# Side-chain swaps in a nanobody against a recombinase catalytic domain

Target, a resolvase/invertase-type recombinase catalytic domain-containing protein from Actinomycetes: MKPLIYGYMRVASDAPDDELDDIEQQMRRFAEVEGFCYATTFYECQNGSQAAFNELAEELQRTESHHVVVPSMSHISAHPILLAHMVQRLELDAAAQVVELCDVR

Starting binder, a 119-residue nanobody (VHH): EVQLVESGGGLVQPGGSLTLSCAASGSTSNIVSRAWYRQAPGKKRELVAGIFSNGITIYMDSVKGRFTISRDNAKNSVYLQMNSLRAEDTAVYYCAAADVDGSDAEVYWGQGTLVTVSS

The predicted pose of the binder on its target:
């Protein structure tokens, strides 16, 4: 049984709908190529919010899942110290790792 | 509403040392990490060192072994001990605090303190 992987992305207010769909398709393709079962995408809709991130962390704990894919680390946070905090929270709370979607062309 | 005040910057020779200080005041109960950033002229602000509430520290590669971040919770302060300073360490150094309150995350900044490393 392939391990679950969850997507997380922050939605820019000016991003076109087809761009968002394309990014999600890239995360799903990443999961297929890397041997994961793609579970779902969590969308963060407001700057400064981590509401969807908190839901992701709870879902990872609930399902005992350990993998998250993001388009880039800036989707978690543009602030390096806050990014490091949030990544550390996933590692400590759910034994989860975050990977970037940078290897897809 | 967190206020951060840096001090300790100045002019120093290559190979010298400085200690930067950052005092925090205001609503500090939700601060999850404290950090030092720096910004050289014409460059982007970059993370130098961080310390988390659990005591774990992080450093950028170029300062490992030379810089040490520490904290004094009683004074609500963090420090950056900078040793073996080099010309490339010249920058304005900013103290930062990451505040996480439920679903809201925010980074607060100090005013900056200039460190100049020059012979």
């Amino acid at each position: 049984m392939k391990p679950l992987i969850y997507g997380y992305m922050r939605v820019a207010s000016d991003a076109p709908d087809d761009e968002l769909d394309d990014i999600e398709q890239q995360m799903r393709r990443f999961a297929e190529v890397e041997g994961f079962c793609y579970a779902t995408t969590f969308y963060e809709c407001q700057n400064g919010s981590q509401a969807a991130f908190n839901e992701l962390a709870e879902e990872l704990q609930r399902t005992e899942s350990h993998h998250v894919v993001v388009p880039s680390m800036s989707h978690i946070s543009a602030h390096p110290i806050l990014l490091a905090h949030m990544v550390q929270r996933l590692e400590l709370d759910a034994a989860a790792q975050v990977v970037e979607l940078c290897d897809v062309r | 509403e967190v206020q951060l005040v840096e001090s300790g910057g100045g002019l120093v020779q290559p190979g010298g040392s400085l200690t930067l200080s950052c005092a925090a005041s205001g609503s500090t109960s939700n601060i999850v990490s404290r950090a030092w950033y720096r910004q050289a002229p014409g460059k982007k602000r970059e993370l130098v060192a961080g310390i988390f509430s659990n005591g774990i520290t992080i450093y950028m590669d170029s300062v490992k072994g030379r810089f040490t971040i520490s904290r004094d919770n009683a004074k609500n302060s963090v420090y950056l001990q900078m040793n073996s300073l080099r010309a490339e360490d010249t920058a304005v150094y900013y103290c930062a605090a990451a505040d996480v309150d439920g679903s809201d995350a925010e980074v607060y900044w100090g005013q900056g303190t200039l460190v100049t490393v020059s012979s």

The site had two parts. Along the mostly helical target stretch from His79 to Gln88, binder Ser33, Ala35, Tyr37 and Phe52 surrounded target Ile81, while binder Val32, Leu47 and Val107 met target His85, Pro80 and His79, respectively. The binder's CDR3 loop also formed backbone hydrogen bonds with the target segment from Gly48 to Asn54.

All structures and outcomes here were computed, with no affinity measurements behind them. Numbering runs sequentially along each chain and follows no antibody scheme. Each trial was built on, and compared with, the best design so far, called the parent.

## Trial 1: Gly102Arg

Assessed Gly102Arg; the binder was predicted to underperform the parent. The backbone of binder Gly102 had hydrogen-bonded to target Gln50 and Asn54. With arginine, the complex could not be modelled reliably, perhaps because the loop needed glycine's flexibility.

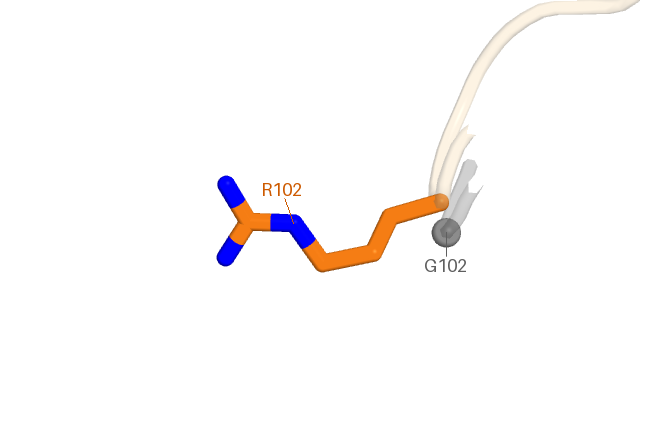
Gly102Arg, with the old residue gray and the new orange; target residues, otherwise blue, are too distant to be drawn. Here and below, any dashes link polar atoms that lie close in one sampled model; the discussion ignores those that don't recur across predictions.

## Trial 2: Ile58Leu + Val100Asn

The Ile58Leu + Val100Asn form was predicted to grip the target far less tightly. Binder Ile58 had only grazed target Ile81 and Ala84, as Val100 had target Gln50, Leu82 and His85. No dependable placement emerged, and such faint contacts did not explain the loss.

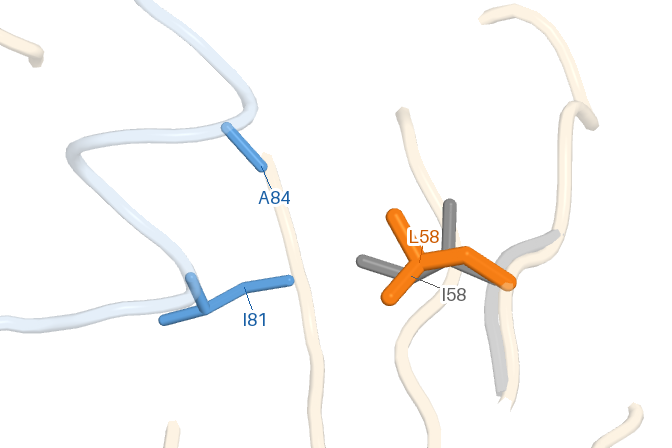
Ile58Leu, overlaid on the parent's pose, beside target Ile81 and Ala84.

## Trial 3: Ile56Arg + Ala105Met

Following Ile56Arg + Ala105Met, the target was expected to be bound better than by the parent. Binder Ile56 had just brushed target Gln88, whereas Arg56 rested against target Leu92. Met105 kept alanine's backbone hydrogen bond to target Gly48 and contact with Leu82, and added packing against Gly48, Gln50 and Met86. Binder Ala98 also reached target Leu82. Longer side chains probably covered more surface, though neither swap could be credited alone. Both were carried forward.

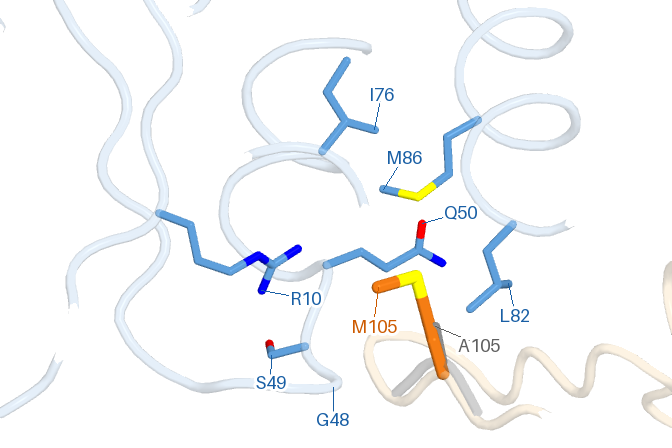
Ala105Met among target residues including Gly48, Gln50, Leu82 and Met86.

## Trial 4: Val32Gln

Assessed Val32Gln; the binder fell far below the parent in predicted binding. Binder Val32 had leaned on target His85, and the variant found no convincing fit. A compact nonpolar group likely suited that ring better than a longer, polar amide.

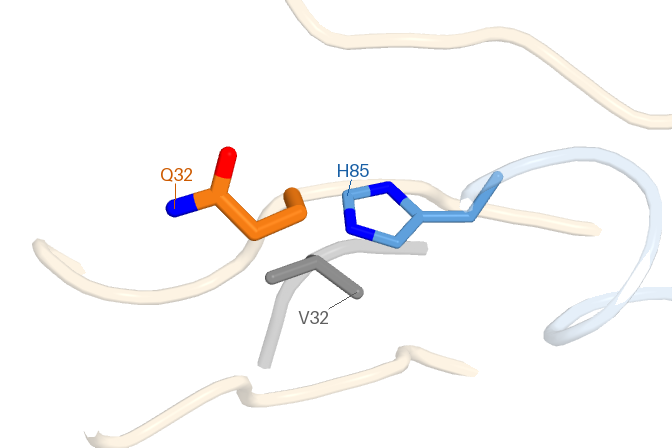
Val32Gln beside target His85.

## Trial 5: Ser33Arg + Val107Pro

The Ser33Arg + Val107Pro form had a much weaker computed grip. Binder Ser33 had contacted target Ile81, and Val107 target His79 and Leu82. The new arrangement was uncertain: arginine may have crowded Ile81, or proline may have distorted CDR3.

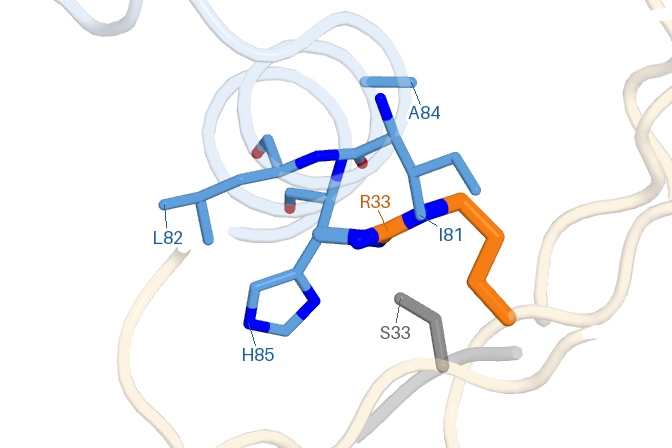
Ser33Arg near target Ile81, Leu82, Ala84 and His85.

## Trial 6: Ser103Asp + Met105Leu

Following Ser103Asp + Met105Leu, modelled binding was better than the parent's. Binder Asp103 retained serine's backbone hydrogen bond with target Gln50 and contact with Ala51, adding a hydrogen bond to target Asn54, whose amide suits a carboxylate. Leu105 preserved methionine's contacts and also reached target Ser49. At target Ile81, binder Ala98 gained packing while Ser33 and Phe52 lost it. Either swap could have supplied the gain, and both entered the parent.

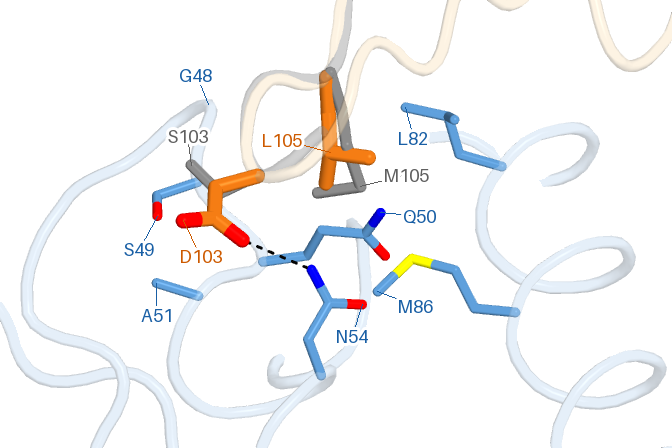
Ser103Asp and Met105Leu with target Gly48 through Ala51, Asn54, Leu82 and Met86.

## Trial 7: Leu105His

Assessed Leu105His; the binder was computed to underperform the parent by a wide margin. His105 lost leucine's contact with target Ser49 but kept the rest and hydrogen-bonded to target Gln50. Binder Asp103 gained a backbone hydrogen bond with target Ala51. The extra bonds apparently could not offset placing a rigid, polar ring against nonpolar target Leu82 and Met86.

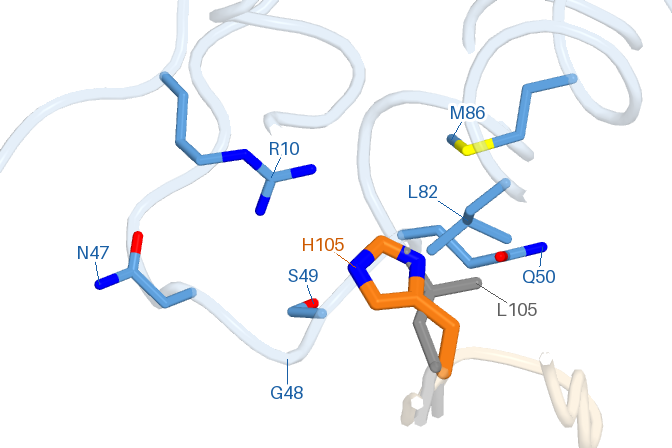
Leu105His among target residues including Ser49, Gln50, Leu82 and Met86.

## Trial 8: Val32Ser + Arg56Thr

The Val32Ser + Arg56Thr form was predicted to hold the target far more loosely. In this parent, binder Val32 lay against target His85 and Arg56 against target Gln88. The variant could not be placed with confidence. Smaller side chains may have given up either contact.

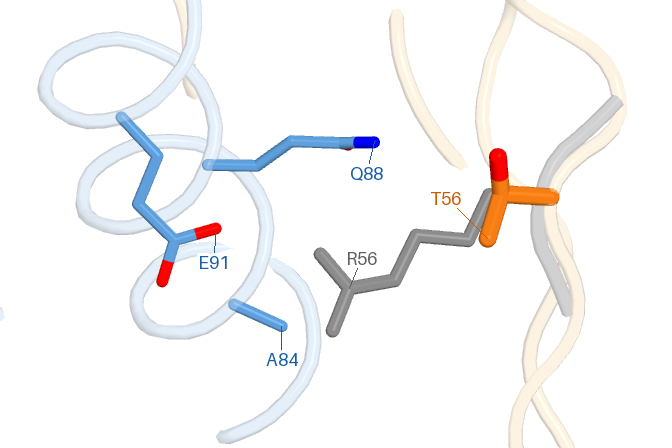
Arg56Thr, overlaid on the parent's pose, near target Ala84, Gln88 and Glu91.

## Trial 9: Phe52Tyr + Asp103Glu

Following Phe52Tyr + Asp103Glu, the target was expected to be bound far worse. Binder Tyr52 still touched target Ala84 but lost His85. Glu103 kept the contacts with target Gln50 and Ala51 but lost the hydrogen bond to target Asn54. An added hydroxyl or methylene may have upset a close fit, although their effects could not be separated.

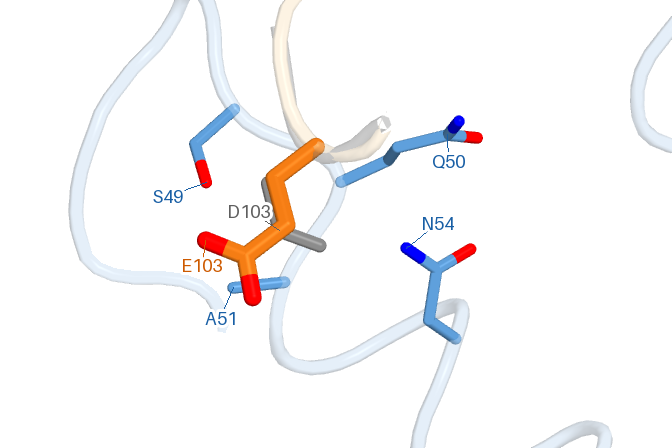
Asp103Glu beside target Ser49, Gln50, Ala51 and Asn54.

## Trial 10: Ser33Tyr + Ala97Lys

Assessed Ser33Tyr + Ala97Lys; predicted performance dropped far below the parent's. Binder Ser33 had hydrogen-bonded to the backbone of target Ile81, a residue that binder Ala97 only skimmed. No trustworthy complex resulted, plausibly because both swaps brought bulk into a confined space.

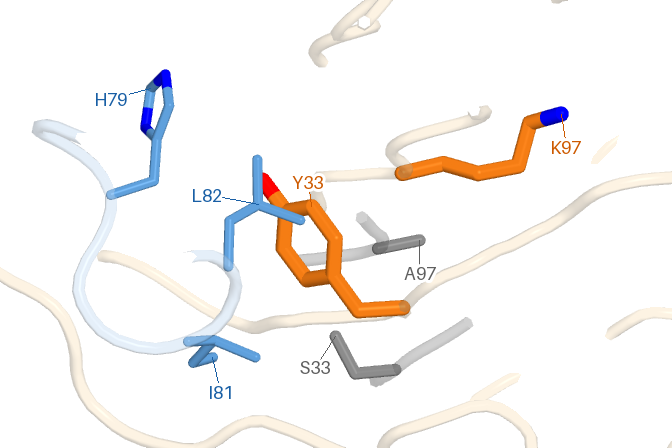
Ser33Tyr and Ala97Lys near target His79, Ile81 and Leu82.

## Trial 11: Gly102Thr

The Gly102Thr form was modelled as gripping less tightly. Its backbone still hydrogen-bonded to target Gln50 and Asn54, while packing at target Ile81 shifted from binder Ala98 to Ser33 and Phe52. These contacts gave no clear explanation, but the setbacks with both arginine and threonine suggested a loop shape that favored glycine.

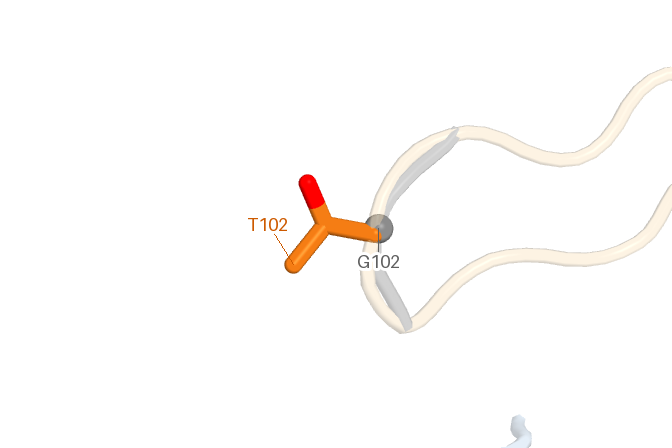
Gly102Thr, with no target residue near enough to be drawn.

## Trial 12: Ser33Trp + Val107Gln

Following Ser33Trp + Val107Gln, computed binding was far worse than the parent's. Binder Ser33 had bonded to the target Ile81 backbone, and Val107 had rested on target His79 and Leu82. The variant's position was unresolved. Tryptophan's size or glutamine's polarity could have been responsible.

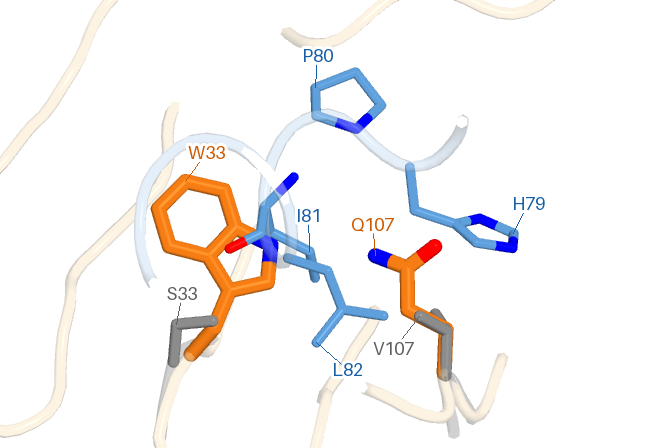
Ser33Trp and Val107Gln, overlaid on the parent's pose, beside target His79 through Leu82.

## Trial 13: Ser33His + Asn54Ser

Assessed Ser33His + Asn54Ser; the binder was predicted to trail far behind the parent. Binder Asn54 had made only glancing contact with target Gln88 and Leu92, so suspicion fell on replacing the small serine beside target Ile81 with a ring. With two swaps and no reliable structure, that remained an inference.

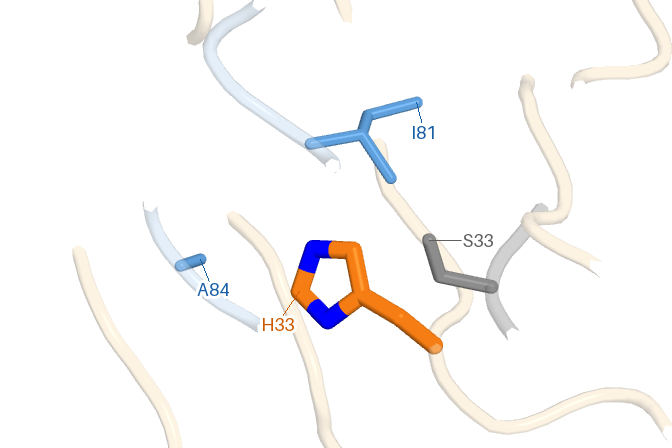
Ser33His near target Ile81 and Ala84.

## Trial 14: Ser33Ile + Asp104Gly

The Ser33Ile + Asp104Gly form was expected to grip far less tightly. Binder Ser33 had bonded to target Ile81, while Asp104 scarcely reached target Gly48. No clear binding arrangement emerged. Branched isoleucine may have been too large, or glycine may have loosened CDR3.

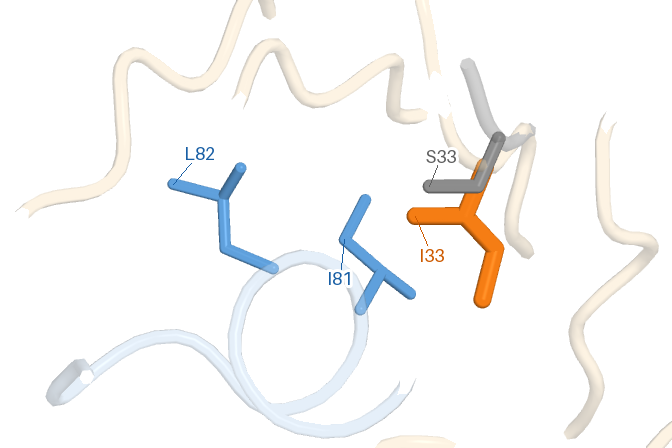
Ser33Ile, overlaid on the parent's pose, beside target Ile81 and Leu82.

## Trial 15: Ser33Ala

Following Ser33Ala, the target was predicted to be bound better than by the parent. Binder position 33 traded its hydrogen bond to the target Ile81 backbone for packing against that residue. Binder Phe52 regained contact with Ile81 as Ala98 lost it. A methyl group seemed to suit this nonpolar neighbor without the bulk of the earlier replacements. The swap was carried forward.

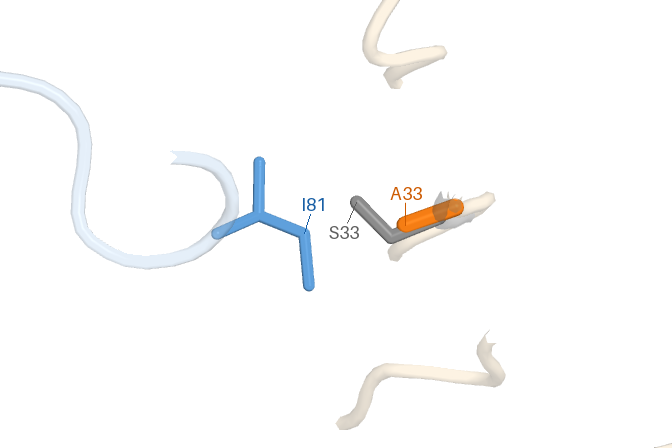
Ser33Ala beside target Ile81.

## Trial 16: Asp104Leu

Assessed Asp104Leu; the binder was computed to perform much like the parent. Leucine, like aspartate, only brushed target Gly48, which may explain why removing the charge mattered little. New contacts from binder Leu47 to target Ile81 and binder Arg56 to target Leu92 brought no evident benefit. Asp104 stayed.

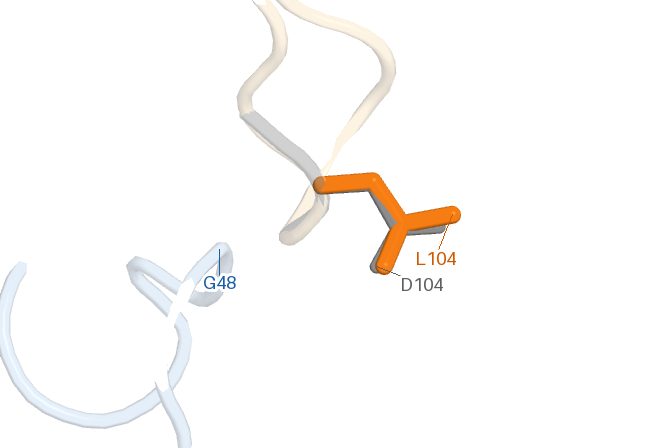
Asp104Leu beside target Gly48.

## Trial 17: Phe52Leu

The Phe52Leu form was predicted to grip about as tightly as the parent. Leu52 kept target Ala84 and His85 and exchanged Ile81 for Gln88. Binder Asn54 gained a hydrogen bond to target Gln88, while binder Arg56 lost its bond and packing there. Nonpolar bulk appeared sufficient without an aromatic ring. Phe52 was retained.

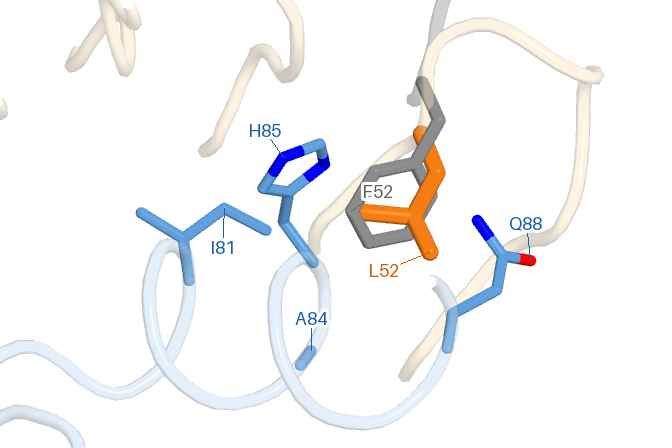
Phe52Leu among target Ile81, Ala84, His85 and Gln88.

## Ser33Ala + Ile56Arg + Ser103Asp + Ala105Leu

The best design overall came from trial 15 and ranked far above the start in predicted binding, with a confidently modelled interface.

Final sequence: EVQLVESGGGLVQPGGSLTLSCAASGSTSNIVARAWYRQAPGKKRELVAGIFSNGRTIYMDSVKGRFTISRDNAKNSVYLQMNSLRAEDTAVYYCAAADVDGDDLEVYWGQGTLVTVSS

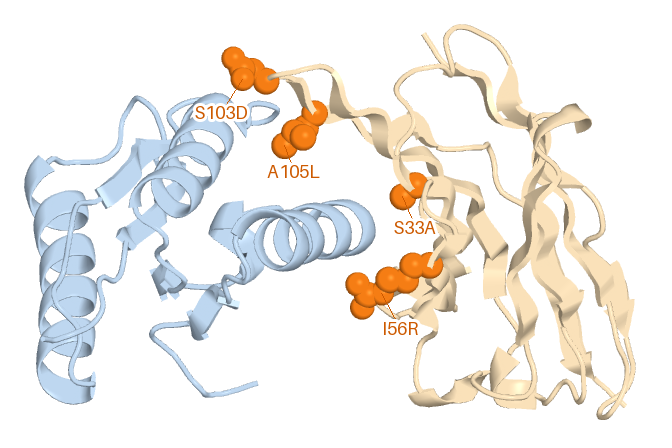
The whole final complex, with the target pale blue, the binder pale orange and side chains differing from the start as orange spheres.

## What this target wants from a binder

The predictions favored a close, mostly nonpolar fit around target Ile81. Alanine did best at binder position 33, and every larger replacement fared far worse, though always alongside another swap. Binder Ala35, Tyr37 and Leu47 completed the contacts around target Pro80 and Ile81 but were never varied. Nearby, the favored binder residues were valine at 32, phenylalanine or leucine at 52 and, on evidence from paired swaps only, arginine at 56 and valine at 107.

In CDR3, the favored design held target Gly48, Gln50 and Asn54 through hydrogen bonds, with glycine at binder 102 and aspartate at 103, while leucine at 105 packed against target Leu82 and Met86. Binder position 104 tolerated either aspartate or leucine.

The predictions argued against bulk at binder 33, polar side chains at 32 or 105, replacing Gly102, and combining Tyr52 with Glu103. Beside this target's nonpolar residues, a well-sized nonpolar side chain appeared to be worth more than an extra hydrogen bond.